Side-chain replacements in a nanobody against a bacterial lipocalin-like protein

The starting design is a nanobody of 121 residues that lies across the β-strands and adjoining loops of its target, a bacterial lipocalin-like domain-containing protein. Every structure and outcome described here is a computational prediction, judged at the interface and not measured.

Target sequence: MTNPLDGKYRITSTTSYQGPIEKRSDGETEIRDGKTSRIDDAKCKWTSTFEILNDNEVKMTSVADPTNSAIDFLLTAPDGTPTREVTTYVANLKLSRKGDDKIQMSGQIHYGSDVVFLTMRKIGP

Starting nanobody sequence: QVQLVESGGRLVQTGGSLRLSCAASGDVSGILYMGWFRQAPGKEREFVAAIDWSDGTTYYADSVAGRFTISRDNAKNTVALQMNSLKPEDTAIYYCAAPALDEDDELEFYWGQGTQVTVSS

Backbone model:
Amino acid sequence: MTNPLDGKYRITSTTSYQGPIEKRSDGETEIRDGKTSRIDDAKCKWTSTFEILNDNEVKMTSVADPTNSAIDFLLTAPDGTPTREVTTYVANLKLSRKGDDKIQMSGQIHYGSDVVFLTMRKIGP
Amino acid sequence: QVQLVESGGRLVQTGGSLRLSCAASGDVSGILYMGWFRQAPGKEREFVAAIDWSDGTTYYADSVAGRFTISRDNAKNTVALQMNSLKPEDTAIYYCAAPALDEDDELEFYWGQGTQVTVSS
């Protein structure tokens, strides 16, 4: 099933987090069928889905699966507690869209007391 | 480049109120959010509040919700934090922060130098 947000994206992010675990990475990714997937440097698998809520908003649901990460790796759950469980994060992203070629999404994800701000800008089909 | 300058931090009594201000200058056209973080001695910096620069939506940490109010003046590129019902655990250096897109559309996190708030018993 095709999603209007499908395409190649440049992700930029920044964070207030200063701890020893993996920094958020910037780069390029693809949204296909409304989904993207990556494995971070800690071997945690991230799967995100994207749902357009209205002309100005996208719901991003991200699932972090630490199954293959080191035994002592902990995610920070949305409420700030450390966890080894598969964890779901939900963010509402602001959508700026001029046709199918000029799409930008921006928003914030909270991890307890820390925040990640991110943008995603479409750079290709 | 965005420059952020905080003001208003001082010593106050428990239960008191204080208003912090932060002015942004430089390449302010890319600001997405402005807000506040704080850092107490020996602790990690933590989110306090933010305001979406385009539509005014506000966000608060649970520990300050209902006590602190963030507001903006887009014409002057300023953000303020009204802090009521202050507690000793609110003692920290408060940093103004602005996630903003630079000229290359890369997201940067700009920080002020901080302003000390001390809440005495």
């Amino acid at each position: 099933m095709t999603n209007p947000l499908d395409g190649k994206y440049r992700i930029t992010s920044t964070t207030s987090y200063q701890g020893p675990i993996e920094k958020r990475s910037d780069g390029e990714t693809e949204i296909r069928d409304g989904k993207t997937s990556r494995i971070d440097d800690a071997k945690c698998k991230w799967t995100s889905t994207f749902e357009i809520l209205n002309d100005n908003e996208v719901k991003m649901t991200s699932v972090a699966d630490p199954t293959n990460s080191a035994i002592d790796f902990l995610l920070t759950a949305p409420d700030g507690t450390p966890t080894r469980e598969v964890t779901t994060y939900v963010a509402n992203l602001k959508l700026s869209r001029k046709g199918d070629d000029k799409i930008q999404m921006s928003g914030q994800i909270h991890y307890g007391s820390d925040v990640v701000f991110l943008t995603m800008r479409k750079i290709g089909p | 480049q965005v420059q952020l300058v905080e003001s208003g931090g001082r010593l106050v009594q428990t239960g008191g109120s204080l208003r912090l201000s932060c002015a942004a200058s430089g390449d302010v056209s890319g600001i997405l959010y402005m807000g506040w973080f704080r850092q107490a001695p020996g602790k990690e910096r933590e989110f306090v509040a933010a305001i979406d620069w385009s539509d005014g939506t506000t966000y608060y940490a649970d520990s300050v919700a209902g006590r602190f109010t963030i507001s903006r003046d887009n014409a002057k590129n300023t953000v303020a934090l009204q802090m009521n019902s202050l507690k000793p655990e609110d003692t920290a250096i408060y940093y103004c922060a602005a996630p903003a897109l630079d000229e290359d559309d890369e997201l940067e996190f700009y920080w002020g130098q901080g302003t000390q708030v001390t809440v005495s018993s």

Residues are numbered sequentially along each chain, not by an antibody convention. The binder's CDR3 loop rests on the strands, where L107 and F109 together cover the target's T12 to T15 and F117 to T119. The binder's Y33, in CDR1, and P99, in CDR3, also meet the target's F117. From the framework, F37 and F47 lie against the target's V115, and F47 makes a backbone-to-backbone hydrogen bond with the target's S113. Salt bridges join the binder's D52 and D55 to the target's K94, its D105 to R121, and its E106 to R10.

Each step below changes the running best, initially this starting design, and is compared with it.

1. Engineered into the running best, the replacement of Y with F at position 59 is predicted to tighten binding. This CDR2 tyrosine rests against the target's Q108, and phenylalanine does the same. The ring thus seems sufficient for the contact. A hydroxyl without a partner can be costly to shield from water, which may explain the gain, although the contacts themselves show no difference. F59 is carried forward.

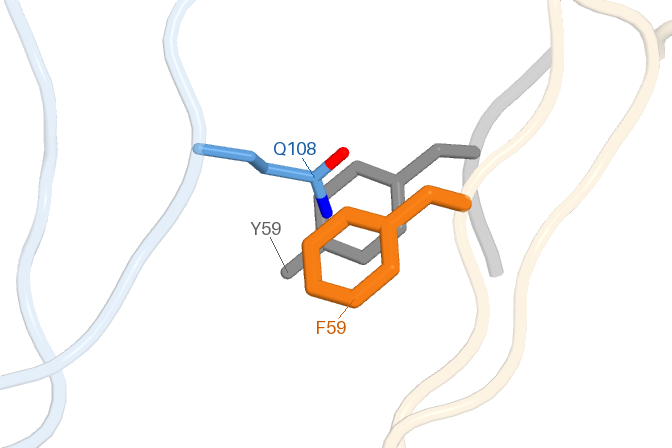
Y to F at binder position 59 beside the target's Q108, with the old side chain gray, the new one orange and target residues blue. Only one of the repeated predictions is pictured each time, with dashes for its possible hydrogen bonds; only those that persist from model to model count as bonds in the text.

2. For Y to F at position 33, the prediction is that binding goes down. The CDR1 tyrosine lies against the target's F117, but with phenylalanine the model cannot place the binder reliably, so no new contacts can be described. Losing the hydroxyl is the same chemical change as in step 1, and the old contact does not explain why it fares differently here. Y33 stays.

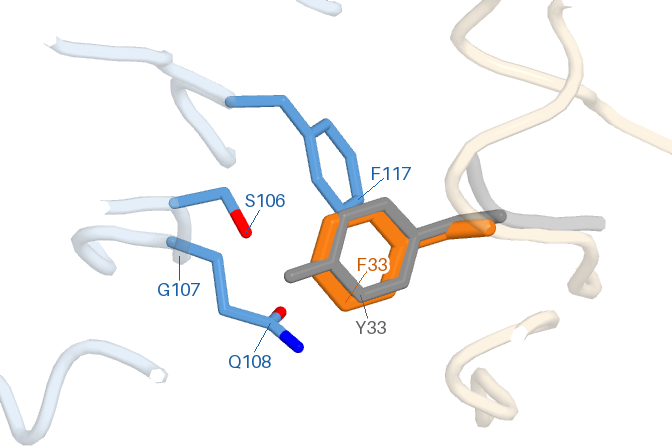
Y to F at binder position 33, with the target's S106, G107, Q108 and F117.

3. Changing M to A at position 34 together with E to N at position 108 seems, in the model, to help. Position 34, in CDR1, has no consistent contact with the target as either residue. Position 108, in CDR3, only grazes the target's T14 before and after. The contacts leave the gain unexplained, and since the replacements arrive together, neither can take the credit. A34 and N108 both join the running best.

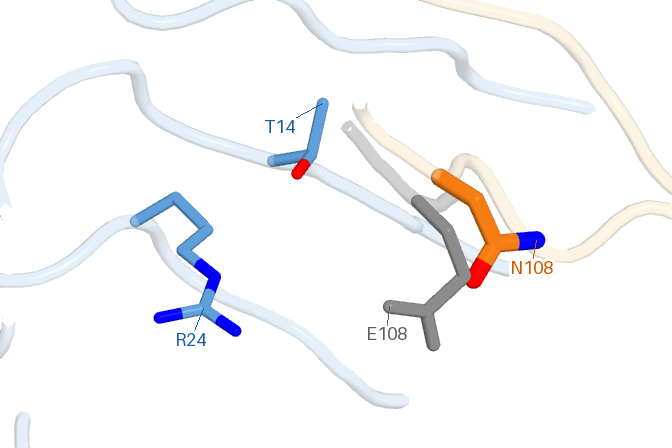
E to N at binder position 108, with the target's T14 and R24.

4. Introduced together, D to F at position 52 and D to S at position 105 are predicted to loosen binding greatly. In the running best, D52 of CDR2 forms a salt bridge with the target's K94, and D105 of CDR3 forms one with the target's R121. The variant has no dependable pose. Each replacement removes a negative charge, and phenylalanine also brings a bulky nonpolar ring to a site beside a lysine. Either could be responsible, and both aspartates are kept.

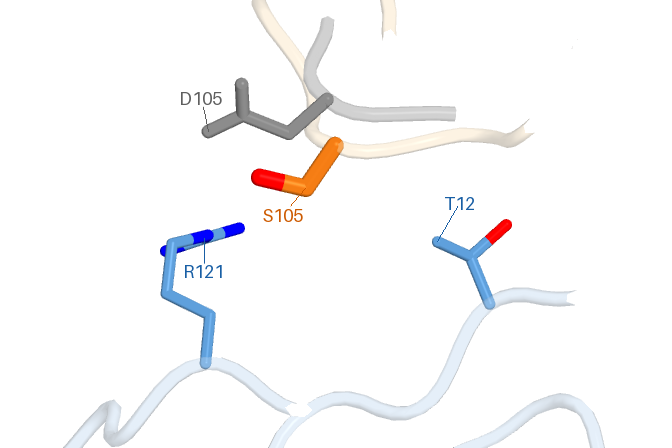
D to S at binder position 105, laid onto the earlier design's pose, with the target's T12 and R121.

5. With F to L at position 109, predicted binding is up by a large margin. The CDR3 phenylalanine sits against the target's T14, T15, S16 and F117. Leucine keeps all of these neighbors, and the residue gains a backbone hydrogen bond to T14. A plausible reading is that the smaller, more flexible side chain still fills the site while letting the main chain settle against the target's strand. L109 is carried forward.

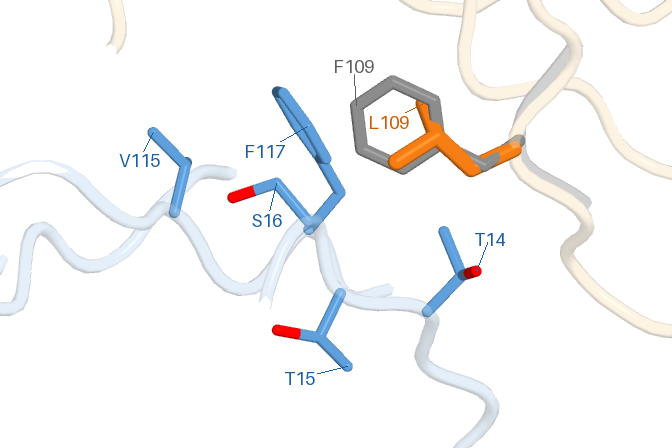
F to L at binder position 109, with the target's T14, T15, S16, V115 and F117.

6. The change from L to N at position 101 seems to do nothing to predicted binding. This CDR3 leucine leans on the target's T119, whereas asparagine only brushes T12 and T119. Because a nonpolar contact can fade without a clear penalty, it probably contributes little. The running best keeps L101.

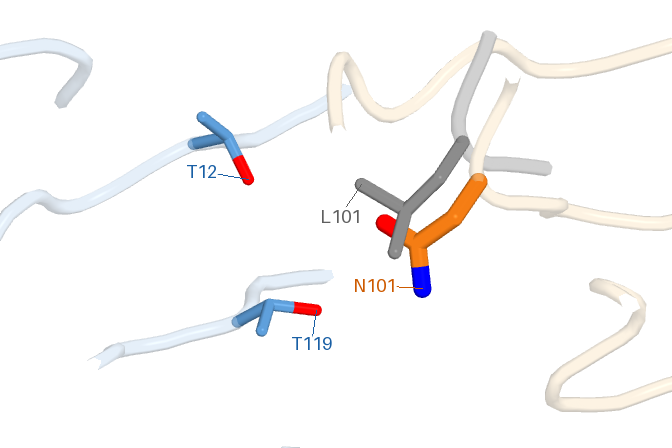
L to N at binder position 101, with the target's T12 and T119.

7. Placed in the running best, N to T at position 108 is expected to preserve binding. Threonine, like asparagine, makes only glancing contact with the target's T14. Nearby in CDR3, the binder's D105 gains a backbone hydrogen bond to the target's T12, but this brings no clear overall benefit. An added hydrogen bond is therefore no guarantee of a better design. N108 remains.

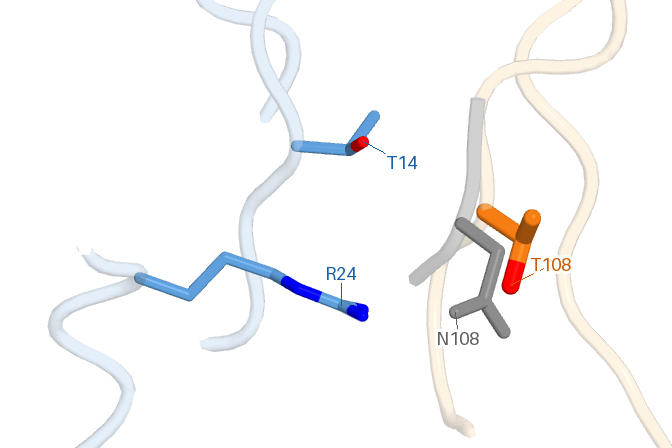
N to T at binder position 108, with the target's T14 and R24.

8. For Y to R at position 33, computed binding is sharply down. Tyrosine here now lies against the target's G107 as well as F117. Arginine keeps the F117 contact and makes a hydrogen bond to the target's Q108, but gives up G107. The losses extend further: the binder's E46 no longer rests on the target's S113, F47 loses its backbone hydrogen bond to that serine, and D55 loses its salt bridge with the target's K94. A long, charged side chain in place of a flat ring may shift the way the whole binder sits. Y33 is retained.

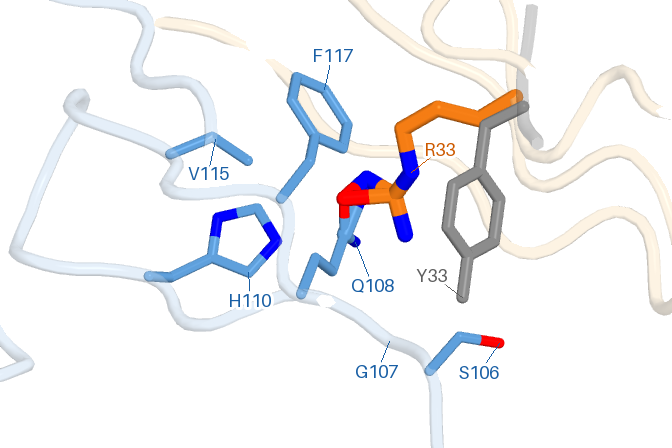
Y to R at binder position 33, with the target's S106, G107, Q108, H110, V115 and F117.

9. Made on the present running best, the change from Y to F at position 33 appears to leave predicted binding as it is. Phenylalanine meets the target's G107 and F117 just as tyrosine does, suggesting that the ring supplies the contact. The same replacement fared worse in step 2, before positions 34, 108 and 109 had changed. Its effect seems to depend on the rest of the binder, and a better-seated design may tolerate it more easily. With nothing gained, Y33 stays.

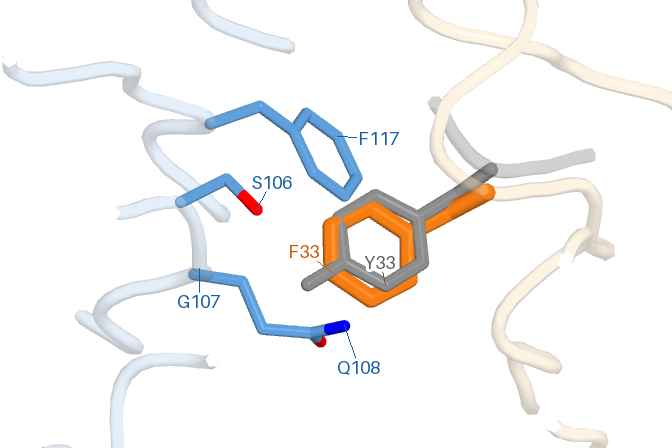
Y to F at binder position 33, shown among the target's S106, G107, Q108 and F117.

10. Built into the running best, N to D at position 108 is predicted to maintain binding. Aspartate is close to asparagine in shape but carries a negative charge, and it too just skims the target's T14. Asparagine, threonine and aspartate all perform similarly, as might be expected at the margin of an interface. This also cautions against attributing the gain in step 3 to the removal of glutamate's charge. N108 is kept.

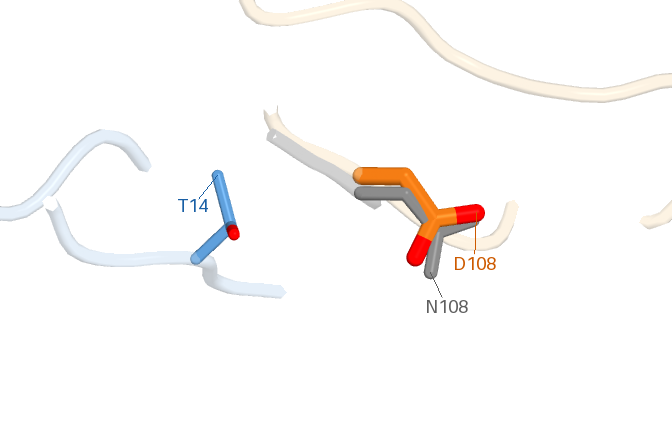
N to D at binder position 108, with the target's T14.

11. With L to G at position 101 and L to V at position 107, predicted binding is far lower. In the running best, L101 contacts the target's T119, while L107 spreads across T12, S13, T14, F117 and L118. The model finds no convincing placement for the variant. Valine may be too short to span that patch, and glycine may leave CDR3 too flexible. The tolerance for asparagine in step 6 casts some suspicion on position 107, but glycine is a different change and the effects cannot be separated. Both leucines remain.

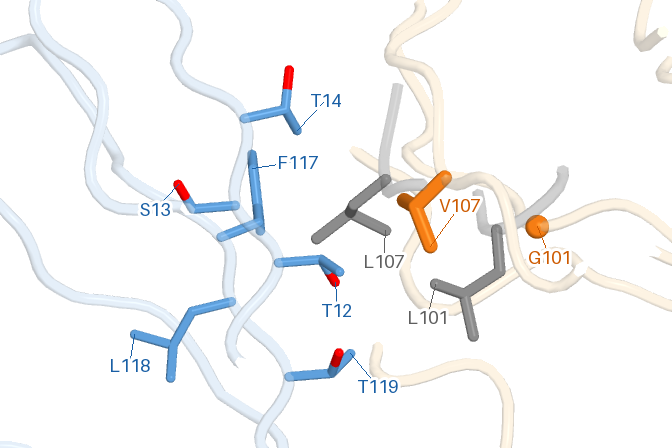
L to V at binder position 107 and L to G at position 101, laid onto the earlier design's pose, with the target's T12, S13, T14, F117, L118 and T119.

12. The change from D to E at position 55 seems to make little difference in the model. This CDR2 aspartate forms a salt bridge with the target's K94. Glutamate, longer by a methylene group, rests against the lysine without that bridge. The binder's D52 is still available to balance the charge, which may explain the tolerance. The running best keeps D55.

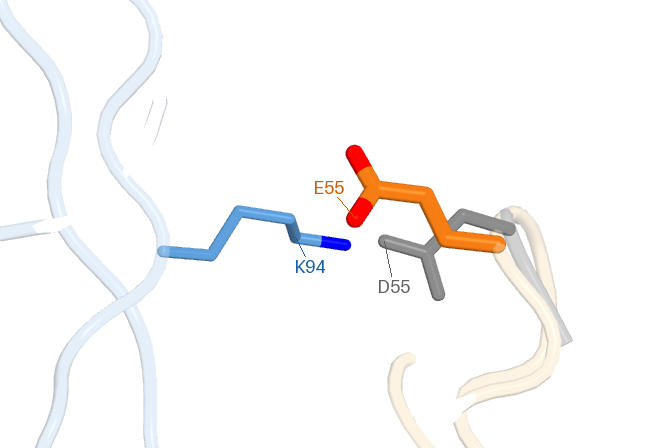
D to E at binder position 55, with the target's K94.

13. Engineered in together, D to Q at position 52 and D to H at position 105 are predicted to preserve binding. The salt bridges give way to simple packing, with glutamine against the target's K94 and histidine against its R121. These charge pairs thus appear dispensable when suitable polar residues take their place, perhaps because water competes for exposed charges. Lost charge alone is then an unlikely explanation for step 4. Neither replacement is adopted.

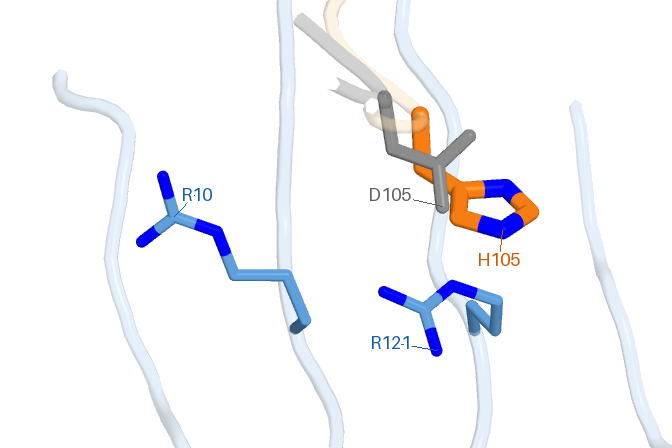
D to H at binder position 105, with the target's R10 and R121.

14. For D to L at position 52, modelled binding is down steeply. Aspartate pairs with the target's K94, whereas the leucine variant yields no trustworthy pose. Glutamine was tolerated here in step 13, so the need seems to be for polarity more than for charge. Leucine offers the lysine's amino group no hydrogen-bonding partner. The same is true of the phenylalanine in step 4, although its share in that result remains uncertain. D52 stays.

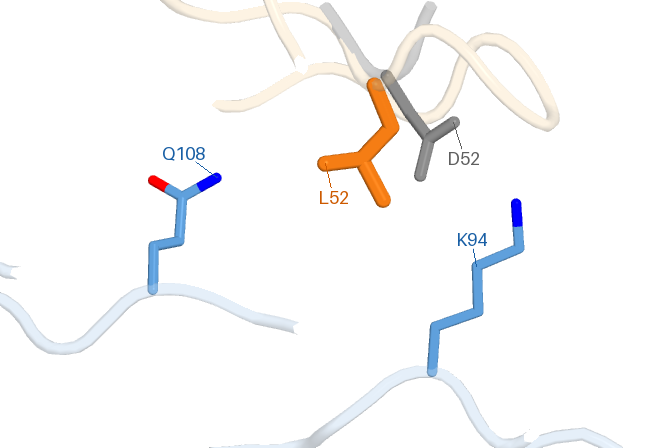
D to L at binder position 52, laid onto the earlier design's pose, with the target's K94 and Q108.

15. Combining Y to F at position 33 with L to F at position 109 seems to hurt predicted binding severely. F33 keeps the tyrosine's contacts with the target's G107 and F117. F109 still lies against the target's T14, T15, S16 and F117, but the backbone hydrogen bond to T14 is gone. The replacement at position 33 was neutral by itself in step 9, and the one at 109 reverses step 5, so the evidence points mainly to position 109. Neither is carried forward.

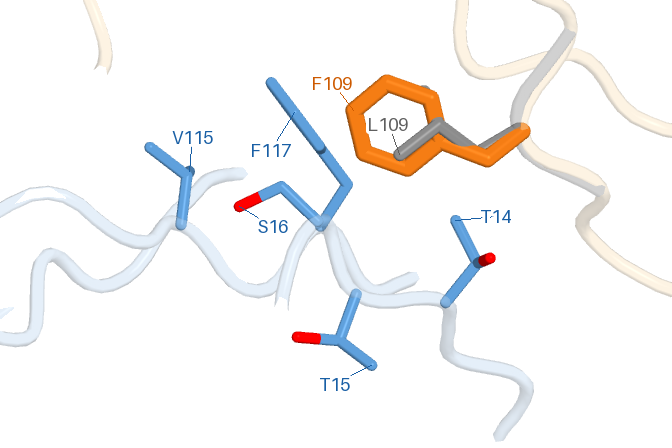
L to F at binder position 109, with the target's T14, T15, S16, V115 and F117.

The best design overall is the one reached in step 5. It differs from the start by M to A at position 34, Y to F at position 59, E to N at position 108 and F to L at position 109. Its interface is modelled with confidence, and its predicted binding is far better than that of the starting design.

Final nanobody sequence: QVQLVESGGRLVQTGGSLRLSCAASGDVSGILYAGWFRQAPGKEREFVAAIDWSDGTTFYADSVAGRFTISRDNAKNTVALQMNSLKPEDTAIYYCAAPALDEDDELNLYWGQGTQVTVSS

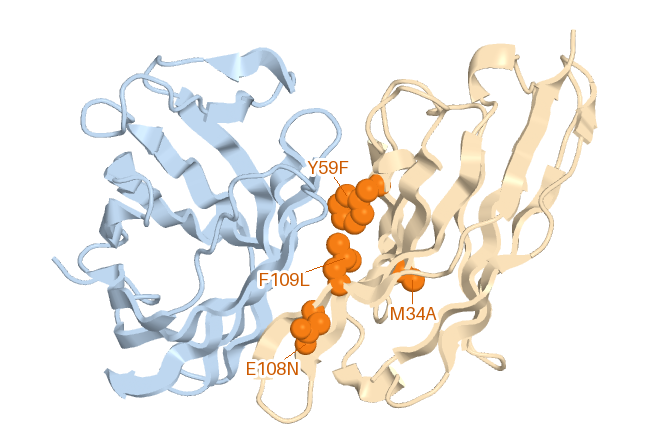
The whole final complex, with the target pale blue, the binder pale orange and the side chains that differ from the start shown as orange spheres.

Against this target, the predictions favor well-fitted nonpolar side chains over the strands around its T14 and F117. The clearest preference is for leucine at binder position 109, where it comes with a backbone hydrogen bond to T14. Leucine is also the safer choice at binder position 107, though it was never changed alone. Position 33 favors an aromatic ring against the target's G107 and F117, most dependably tyrosine, and position 59 favors phenylalanine against the target's Q108. The binder's framework F37 and F47 complete the interface at the target's V115, but were not varied.

Beside the target's K94, the predictions favor a polar residue at binder position 52, though the individual salt bridges from positions 52, 55 and 105 appear replaceable. Binder positions 101 and 108 accept the polar residues tried, and A34 and N108 are supported as a pair. The changes to avoid are phenylalanine at 109, arginine at 33, a hydrophobic residue at 52, and shortening the leucines at 101 and 107 together.